Sequence changes in a helical minibinder against an ArsR family regulator

Target, an ArsR family transcriptional regulator from Desulfovibrionaceae (possibly one domain of it): MSKHYPEEVTESLRLHVLRSLVEVGGTTNDSILLTRAHKYAFESFGRDRFRAELRWMERNGLIEFKQIEDSDCYRVELLDYGNDVCHGREMLDGVQNPMLRR
Binder, the starting 88-residue minibinder: SIPEDILEVLEEVARKGKEYIEEVAEEEELEGEEGEREKQEMIEFFIRFALAQVTLYLFSQGLTEEESEEVVARIAPAVARMYRRRLR

ArsR family proteins are typically DNA-binding repressors, many of which respond to metal ions. The binder's site here runs along a target helix from E8 to E23. It is bordered by the N-terminal loop K3 to P6, the stretch from R36 to E43, the pair C86 and H87, and a C-terminal segment that includes Q96, P98 and R102.

Helix 2 of the binder supplies most of the interface. Its F45 and F49 pack on the target's V9, with F45 also on Y5 and F49 on S12 and F42. Further along, L56 meets L15, and F59 meets R19 and C86. Q53 hydrogen-bonds to S12 and Q96. On helix 1, Y20 packs on Y5 and P6 and hydrogen-bonds to the backbone of H4. On helix 3, E65 pairs with R36 and E69 with K39.

The structures and the rankings below are all computed, and no binding measurement stands behind them. Each round changes the template, meaning the best design so far, and is compared with it.

Round 1: what happens with F46Q + L56F, both on helix 2?

Prediction: the pair ranks about the same, so the template stays. Binder F46 packs on the target's Y5; Q46 still does, and adds a hydrogen bond to it. F56 reaches beyond L15 to S12, H16 and Q96, while Y20 loses its bond to the backbone of H4. The gains and the loss may roughly cancel.

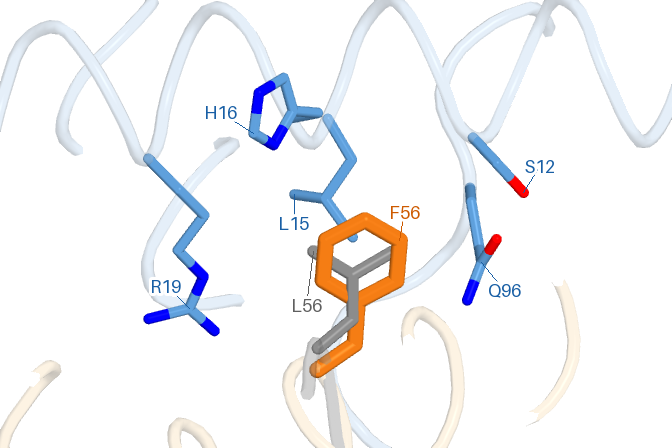
L56F in close-up, with the old side chain gray, the new one orange, and the target's S12, L15, H16, R19 and Q96 blue. Throughout, dashed lines are the polar contacts of just the one model drawn; the discussion ignores those that don't recur across predictions.

Round 2: can the binder take F45K + S68D, one mutation on helix 2 and one on helix 3?

Prediction: no real change in rank, and the template is kept. K45 gives up the packing of F45 on the target's Y5 and V9 and finds no steady partner. D68, where S68 touched nothing, forms a salt bridge with R19. That new charge pair may offset the lost packing, but the two mutations were not separated.

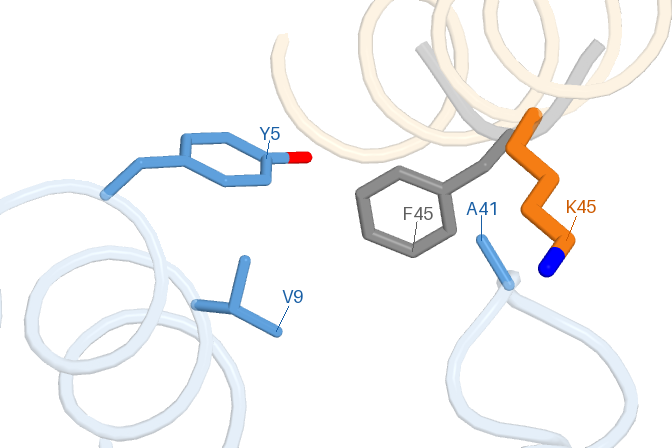
F45K in close-up, with the target's Y5, V9 and A41.

Round 3: what does S68R do on its own?

Prediction: it ranks level with the template, which is retained. The serine has no steady target contact. R68 forms a salt bridge with the target's E23 but also sits near R19, another positive charge. Attraction and repulsion may largely balance.

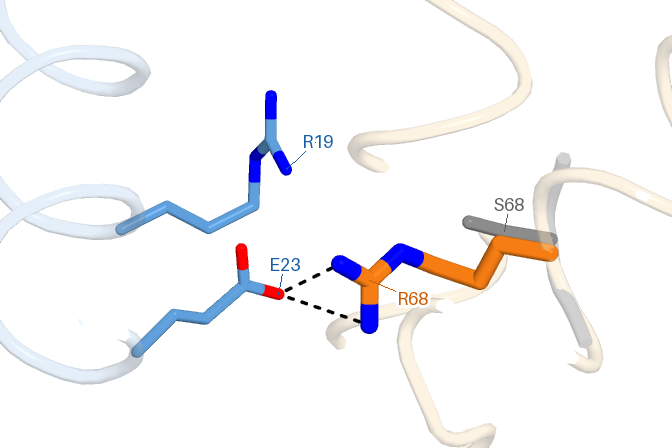
S68R in close-up, with the target's R19 and E23.

Round 4: how does F49M + L56F fare on helix 2?

Prediction: far worse, and the template does not change. F49 packs on the target's V9, S12 and F42, and L56 on L15. The model finds no reliable placement for the variant, so its new contacts cannot be read. Methionine lacks the aromatic ring of F49, which may matter, but this pair cannot assign the blame.

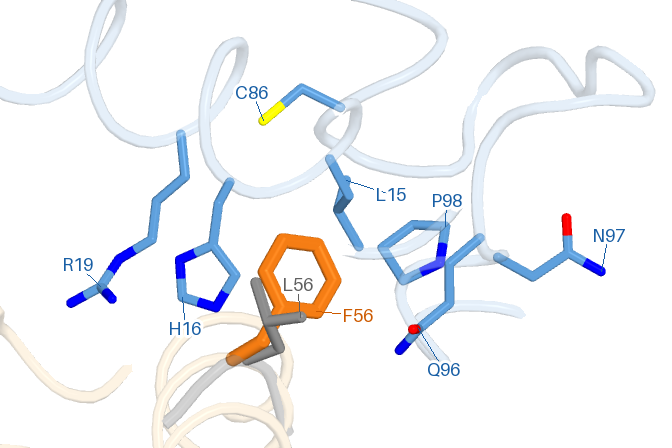
L56F laid onto the earlier design's pose, with the target's L15, H16, R19, C86, Q96, N97 and P98.

Round 5: does E69D, a shorter acid on helix 3, change anything?

Prediction: it ranks about the same, leaving the template in place. D69 keeps the salt bridge that E69 makes with the target's K39 and adds a hydrogen bond to Y40. The preserved negative charge is a likely reason that so little changes.

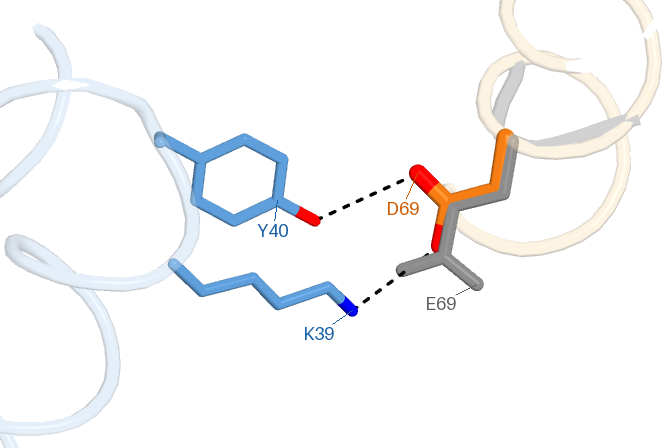
E69D in close-up, with the target's K39 and Y40.

Round 6: what if two acids enter helix 2 as L56E + Y57E?

Prediction: this ranks far worse, so the template carries on. L56 packs on the target's L15; E56 swaps that for a salt bridge with R19. Residue 57 has no steady contact before or after. Elsewhere, E65 and E69 lose their salt bridges with R36 and K39. Placing a charge where a nonpolar side chain met L15 probably costs more than the new salt bridge returns, though Y57E may contribute.

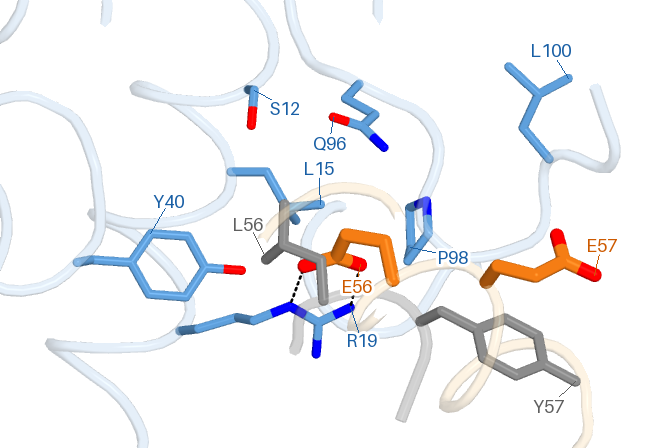
L56E and Y57E in close-up, with the target's S12, L15, R19, Y40, Q96, P98 and L100.

Round 7: what is the effect of F49M + E69Y, across helices 2 and 3?

Prediction: far worse again, with the template unchanged. In the template, F49 packs on the target's V9, S12 and F42, and E69 pairs with K39. No trustworthy pose emerges for the variant. Tyrosine has no negative charge to offer K39, and methionine no ring to offer F42; either loss could be responsible.

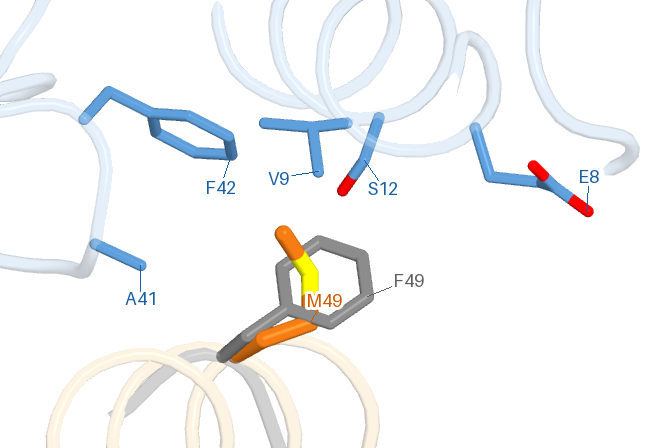
F49M laid onto the earlier design's pose, with the target's E8, V9, S12, A41 and F42.

Round 8: can a smaller side chain serve at position 45, as in F45V?

Prediction: it ranks far worse, and the template holds. F45 packs on the target's Y5 and V9, whereas the variant has no dependable pose to compare. Loss of size is a tempting explanation, yet F45K, alongside S68D, gave up both contacts without a drop in rank. The contacts do not resolve this.

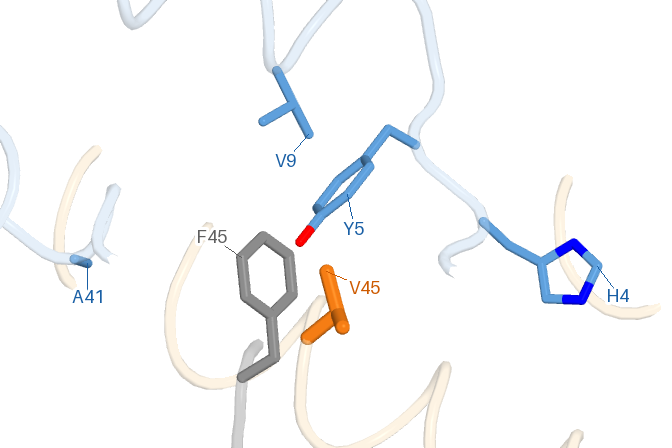
F45V in close-up, with the target's H4, Y5, V9 and A41.

Round 9: what becomes of Q53V + E65K?

Prediction: the rank falls far below the template, which remains. Q53 hydrogen-bonds to the target's S12 and Q96. E65 forms a salt bridge with R36 and a hydrogen bond to Y40, despite lying near the like-charged E23. The variant's pose is too uncertain to interpret. Valine's side chain cannot hydrogen-bond and lysine reverses the charge facing R36, so both are suspects.

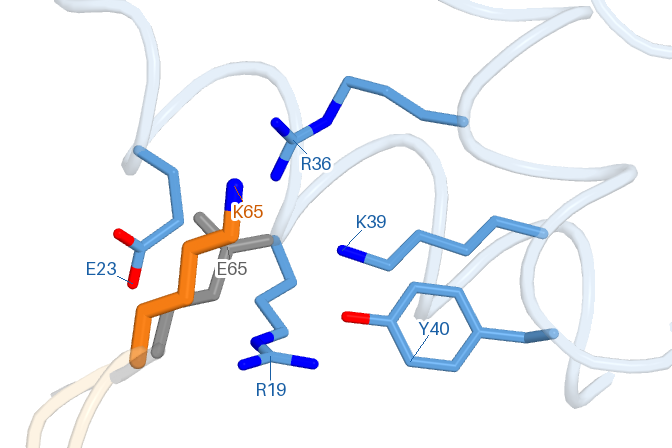
E65K laid onto the earlier design's pose, with the target's R19, E23, R36, K39 and Y40.

Round 10: what does F59W + S68R bring to helices 2 and 3?

Prediction: it ranks better and becomes the new template. F59 packs on the target's R19 and C86; W59 packs on R19 and H87 and hydrogen-bonds to E23. R68 also forms a salt bridge with E23. S68R alone made no difference in round 3, so the gain probably depends on the tryptophan, which stays aromatic and can also hydrogen-bond. F59W was not tried alone.

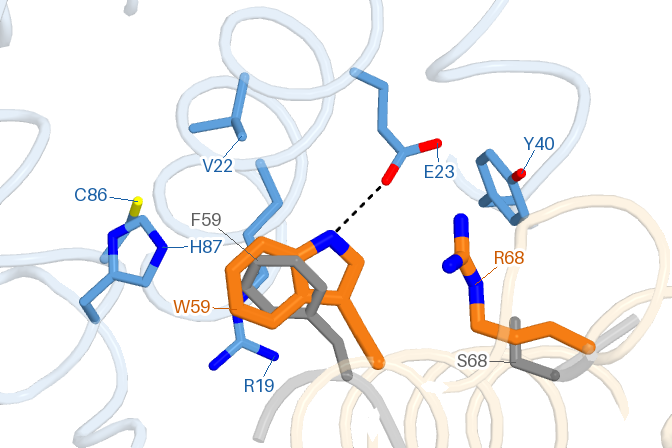
F59W and S68R in close-up, with the target's R19, V22, E23, Y40, C86 and H87.

Round 11: does F45V behave differently in the new template?

Prediction: it still ranks far worse, so the round 10 design stays. This time the pose is readable: V45 keeps the target's Y5 but loses V9. Y20 loses its hydrogen bond to the backbone of H4, and S60 loses one to R19. The smaller side chain may fill this spot poorly, although the level result with F45K leaves that reading unsure.

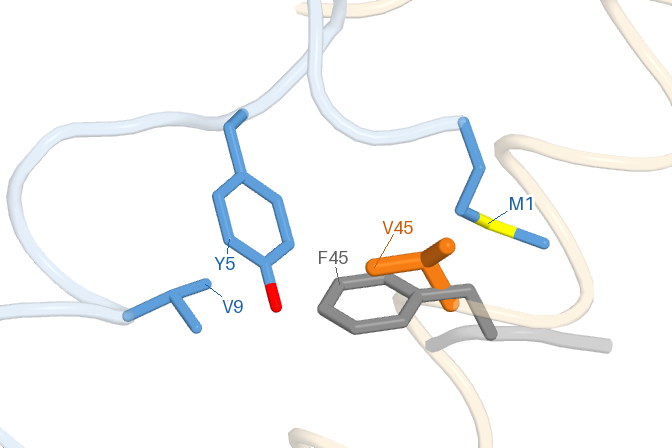
F45V in the newer template, with the target's M1, Y5 and V9.

Round 12: is a negative charge useful at position 55, as in T55D?

Prediction: it ranks worse, and the template is not replaced. T55 packs on the target's H16 and Y40. D55 keeps Y40 and gains a salt bridge with R19, but loses H16. The backbone hydrogen bonds from A52 to H16 and from L56 to R19 also go, as does S60's bond to R19. The new charge pair apparently does not repay those losses.

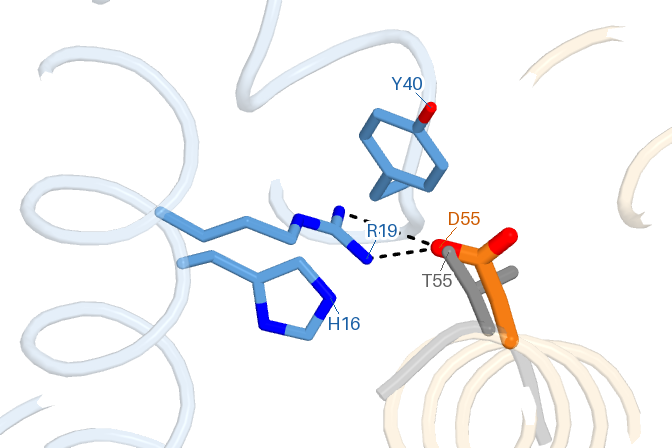
T55D in close-up, with the target's H16, R19 and Y40.

Round 13: how does Q53F + E69Q rank?

Prediction: far worse, so the template persists. Q53 hydrogen-bonds to the target's S12 and Q96, while E69 forms a salt bridge with K39. The variant yields no pose worth reading. Phenylalanine cannot make the side-chain hydrogen bonds of Q53, and the neutral Q69 cannot form a salt bridge; the round does not say which matters more.

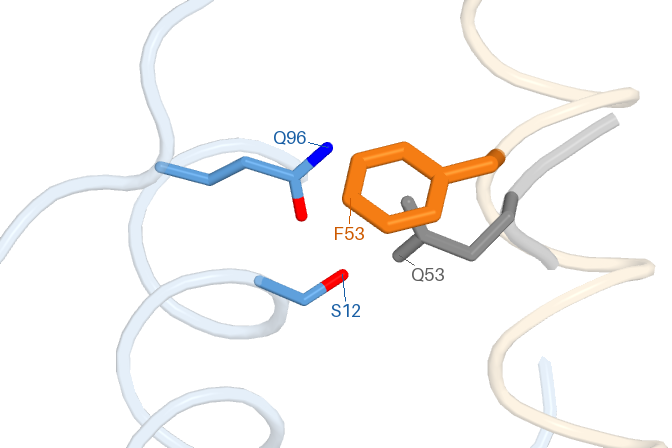
Q53F laid onto the earlier design's pose, with the target's S12 and Q96.

Round 14: what happens when position 56 is trimmed by L56V?

Prediction: this ranks better and supplies the next template. L56 packs on the target's L15, H16 and R19; V56 packs on L15, Q96 and P98. Some bonds disappear, including W59's to E23, while E38 gains a salt bridge with K3 and E12 packs on R102. A compact nonpolar side chain may suit this spot, though a simple tally of contacts does not prove it.

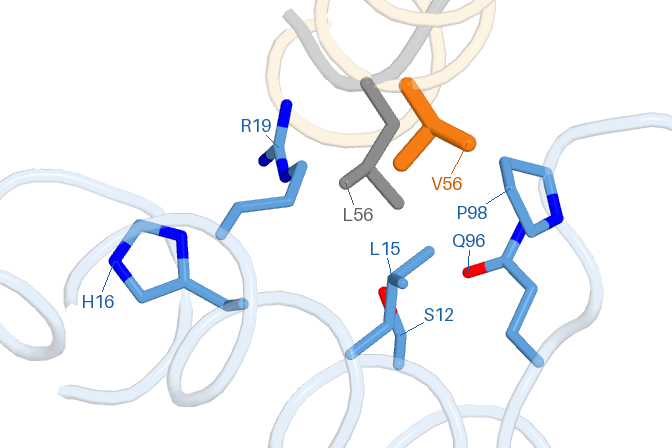
L56V in close-up, with the target's S12, L15, H16, R19, Q96 and P98.

Round 15: can a polar side chain stand in for the tryptophan, as in W59Q?

Prediction: it ranks far worse, and the round 14 design continues. W59 packs on the target's R19, V22, C86, H87 and P98 and hydrogen-bonds to the backbone of C86. Q59 retains only R19, by packing and a hydrogen bond. The loss of a large aromatic surface is the likely reason.

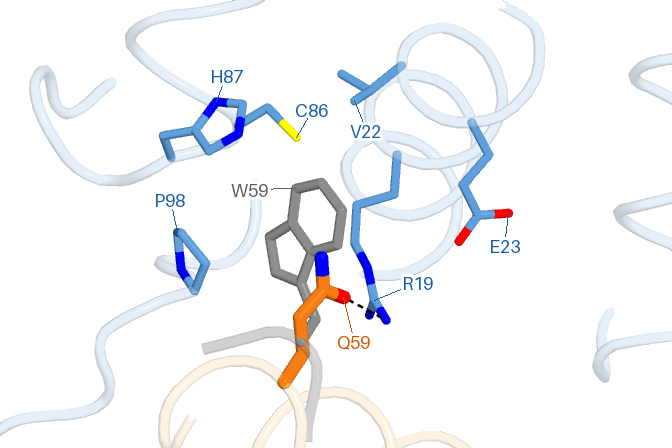
W59Q in close-up, with the target's R19, V22, E23, C86, H87 and P98.

Round 16: what follows from E12K + V56M, on helices 1 and 2?

Prediction: far worse, with no change of template. E12 packs on the target's R102, while K12 makes only slight contact with L100. M56 packs on S12, L15 and H16 and its backbone bonds to R19, but Q96 and P98 are lost. Lysine removes a negative charge near R102, which may hurt; the longer side chain at 56 may too. The pair leaves their shares unknown.

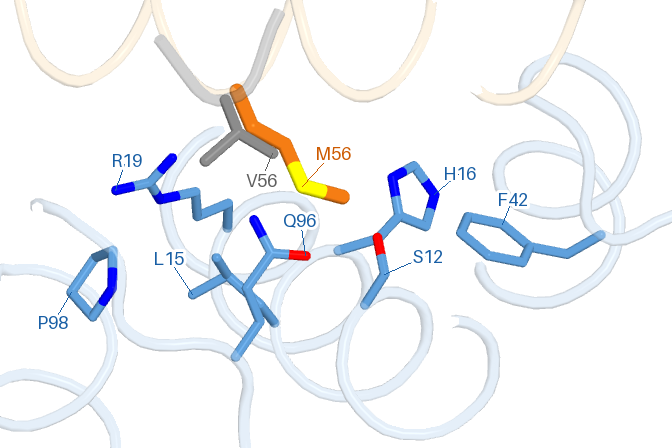
V56M in close-up, with the target's S12, L15, H16, R19, F42, Q96 and P98.

Round 17: what do E12P + Y20W do to helix 1?

Prediction: they rank about the same, so the template stands. P12 still packs on the target's R102. W20 keeps the packing of Y20 on Y5 and P6 and its hydrogen bond to the backbone of H4, and adds packing on H4. Keeping an aromatic side chain at position 20 probably explains the small effect there.

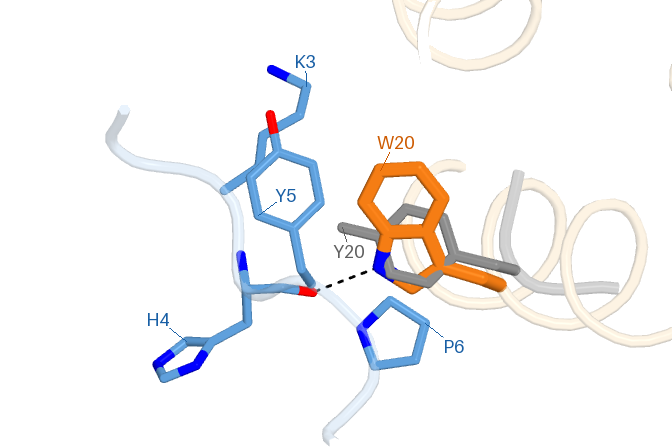
Y20W in close-up, with the target's K3, H4, Y5 and P6.

The best design is therefore the one from round 14, which carries L56V, F59W and S68R and is predicted to rank far better than the start.

Final binder: SIPEDILEVLEEVARKGKEYIEEVAEEEELEGEEGEREKQEMIEFFIRFALAQVTVYLWSQGLTEEEREEVVARIAPAVARMYRRRLR

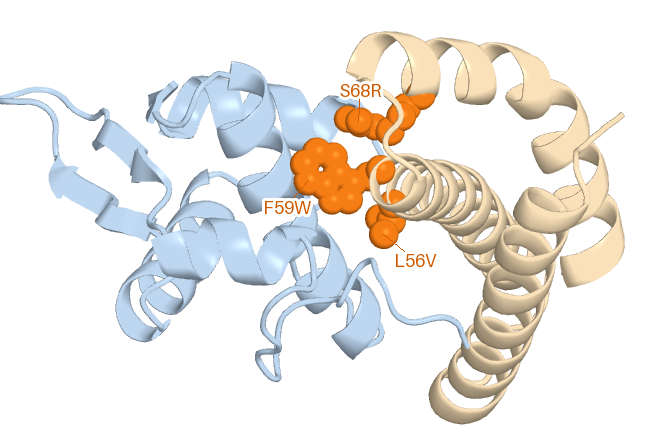
The whole final complex, with the target pale blue, the binder pale orange, and the side chains that differ from the start as orange spheres.

What does this target want from a binder? The predictions favor a mostly nonpolar helix 2 laid along the target's E8 to E23 helix, with charged residues around it. Position 59 gives the clearest lesson: a large aromatic, preferably tryptophan, against R19, V22, C86, H87 and P98, and not glutamine. At position 56, compact valine beside L15, Q96 and P98 is favored over leucine. Glutamate and methionine did badly there, though each came with a second mutation, and phenylalanine gave mixed results in different pairs.

Phenylalanine is the safe choice at 45, facing Y5 and V9, since valine failed twice; the level result with lysine, paired with S68D, remains unexplained. Keeping phenylalanine at 49 and glutamine at 53 is also sensible, but their replacements were only tested in pairs. Threonine at 55 is favored over aspartate, even with R19 in reach.

Around the edge, charge should complement the target. An acid at 69 suits K39, and glutamate or aspartate serves equally well. Glutamate at 65 suits R36, though its reversal was never isolated. Arginine at 68 can pair with E23 but adds nothing clear alone. On helix 1, an aromatic at 20 suits Y5 and P6, with tyrosine and tryptophan about equal. Position 12 near R102 seems tolerant of proline, while lysine there is best treated with caution.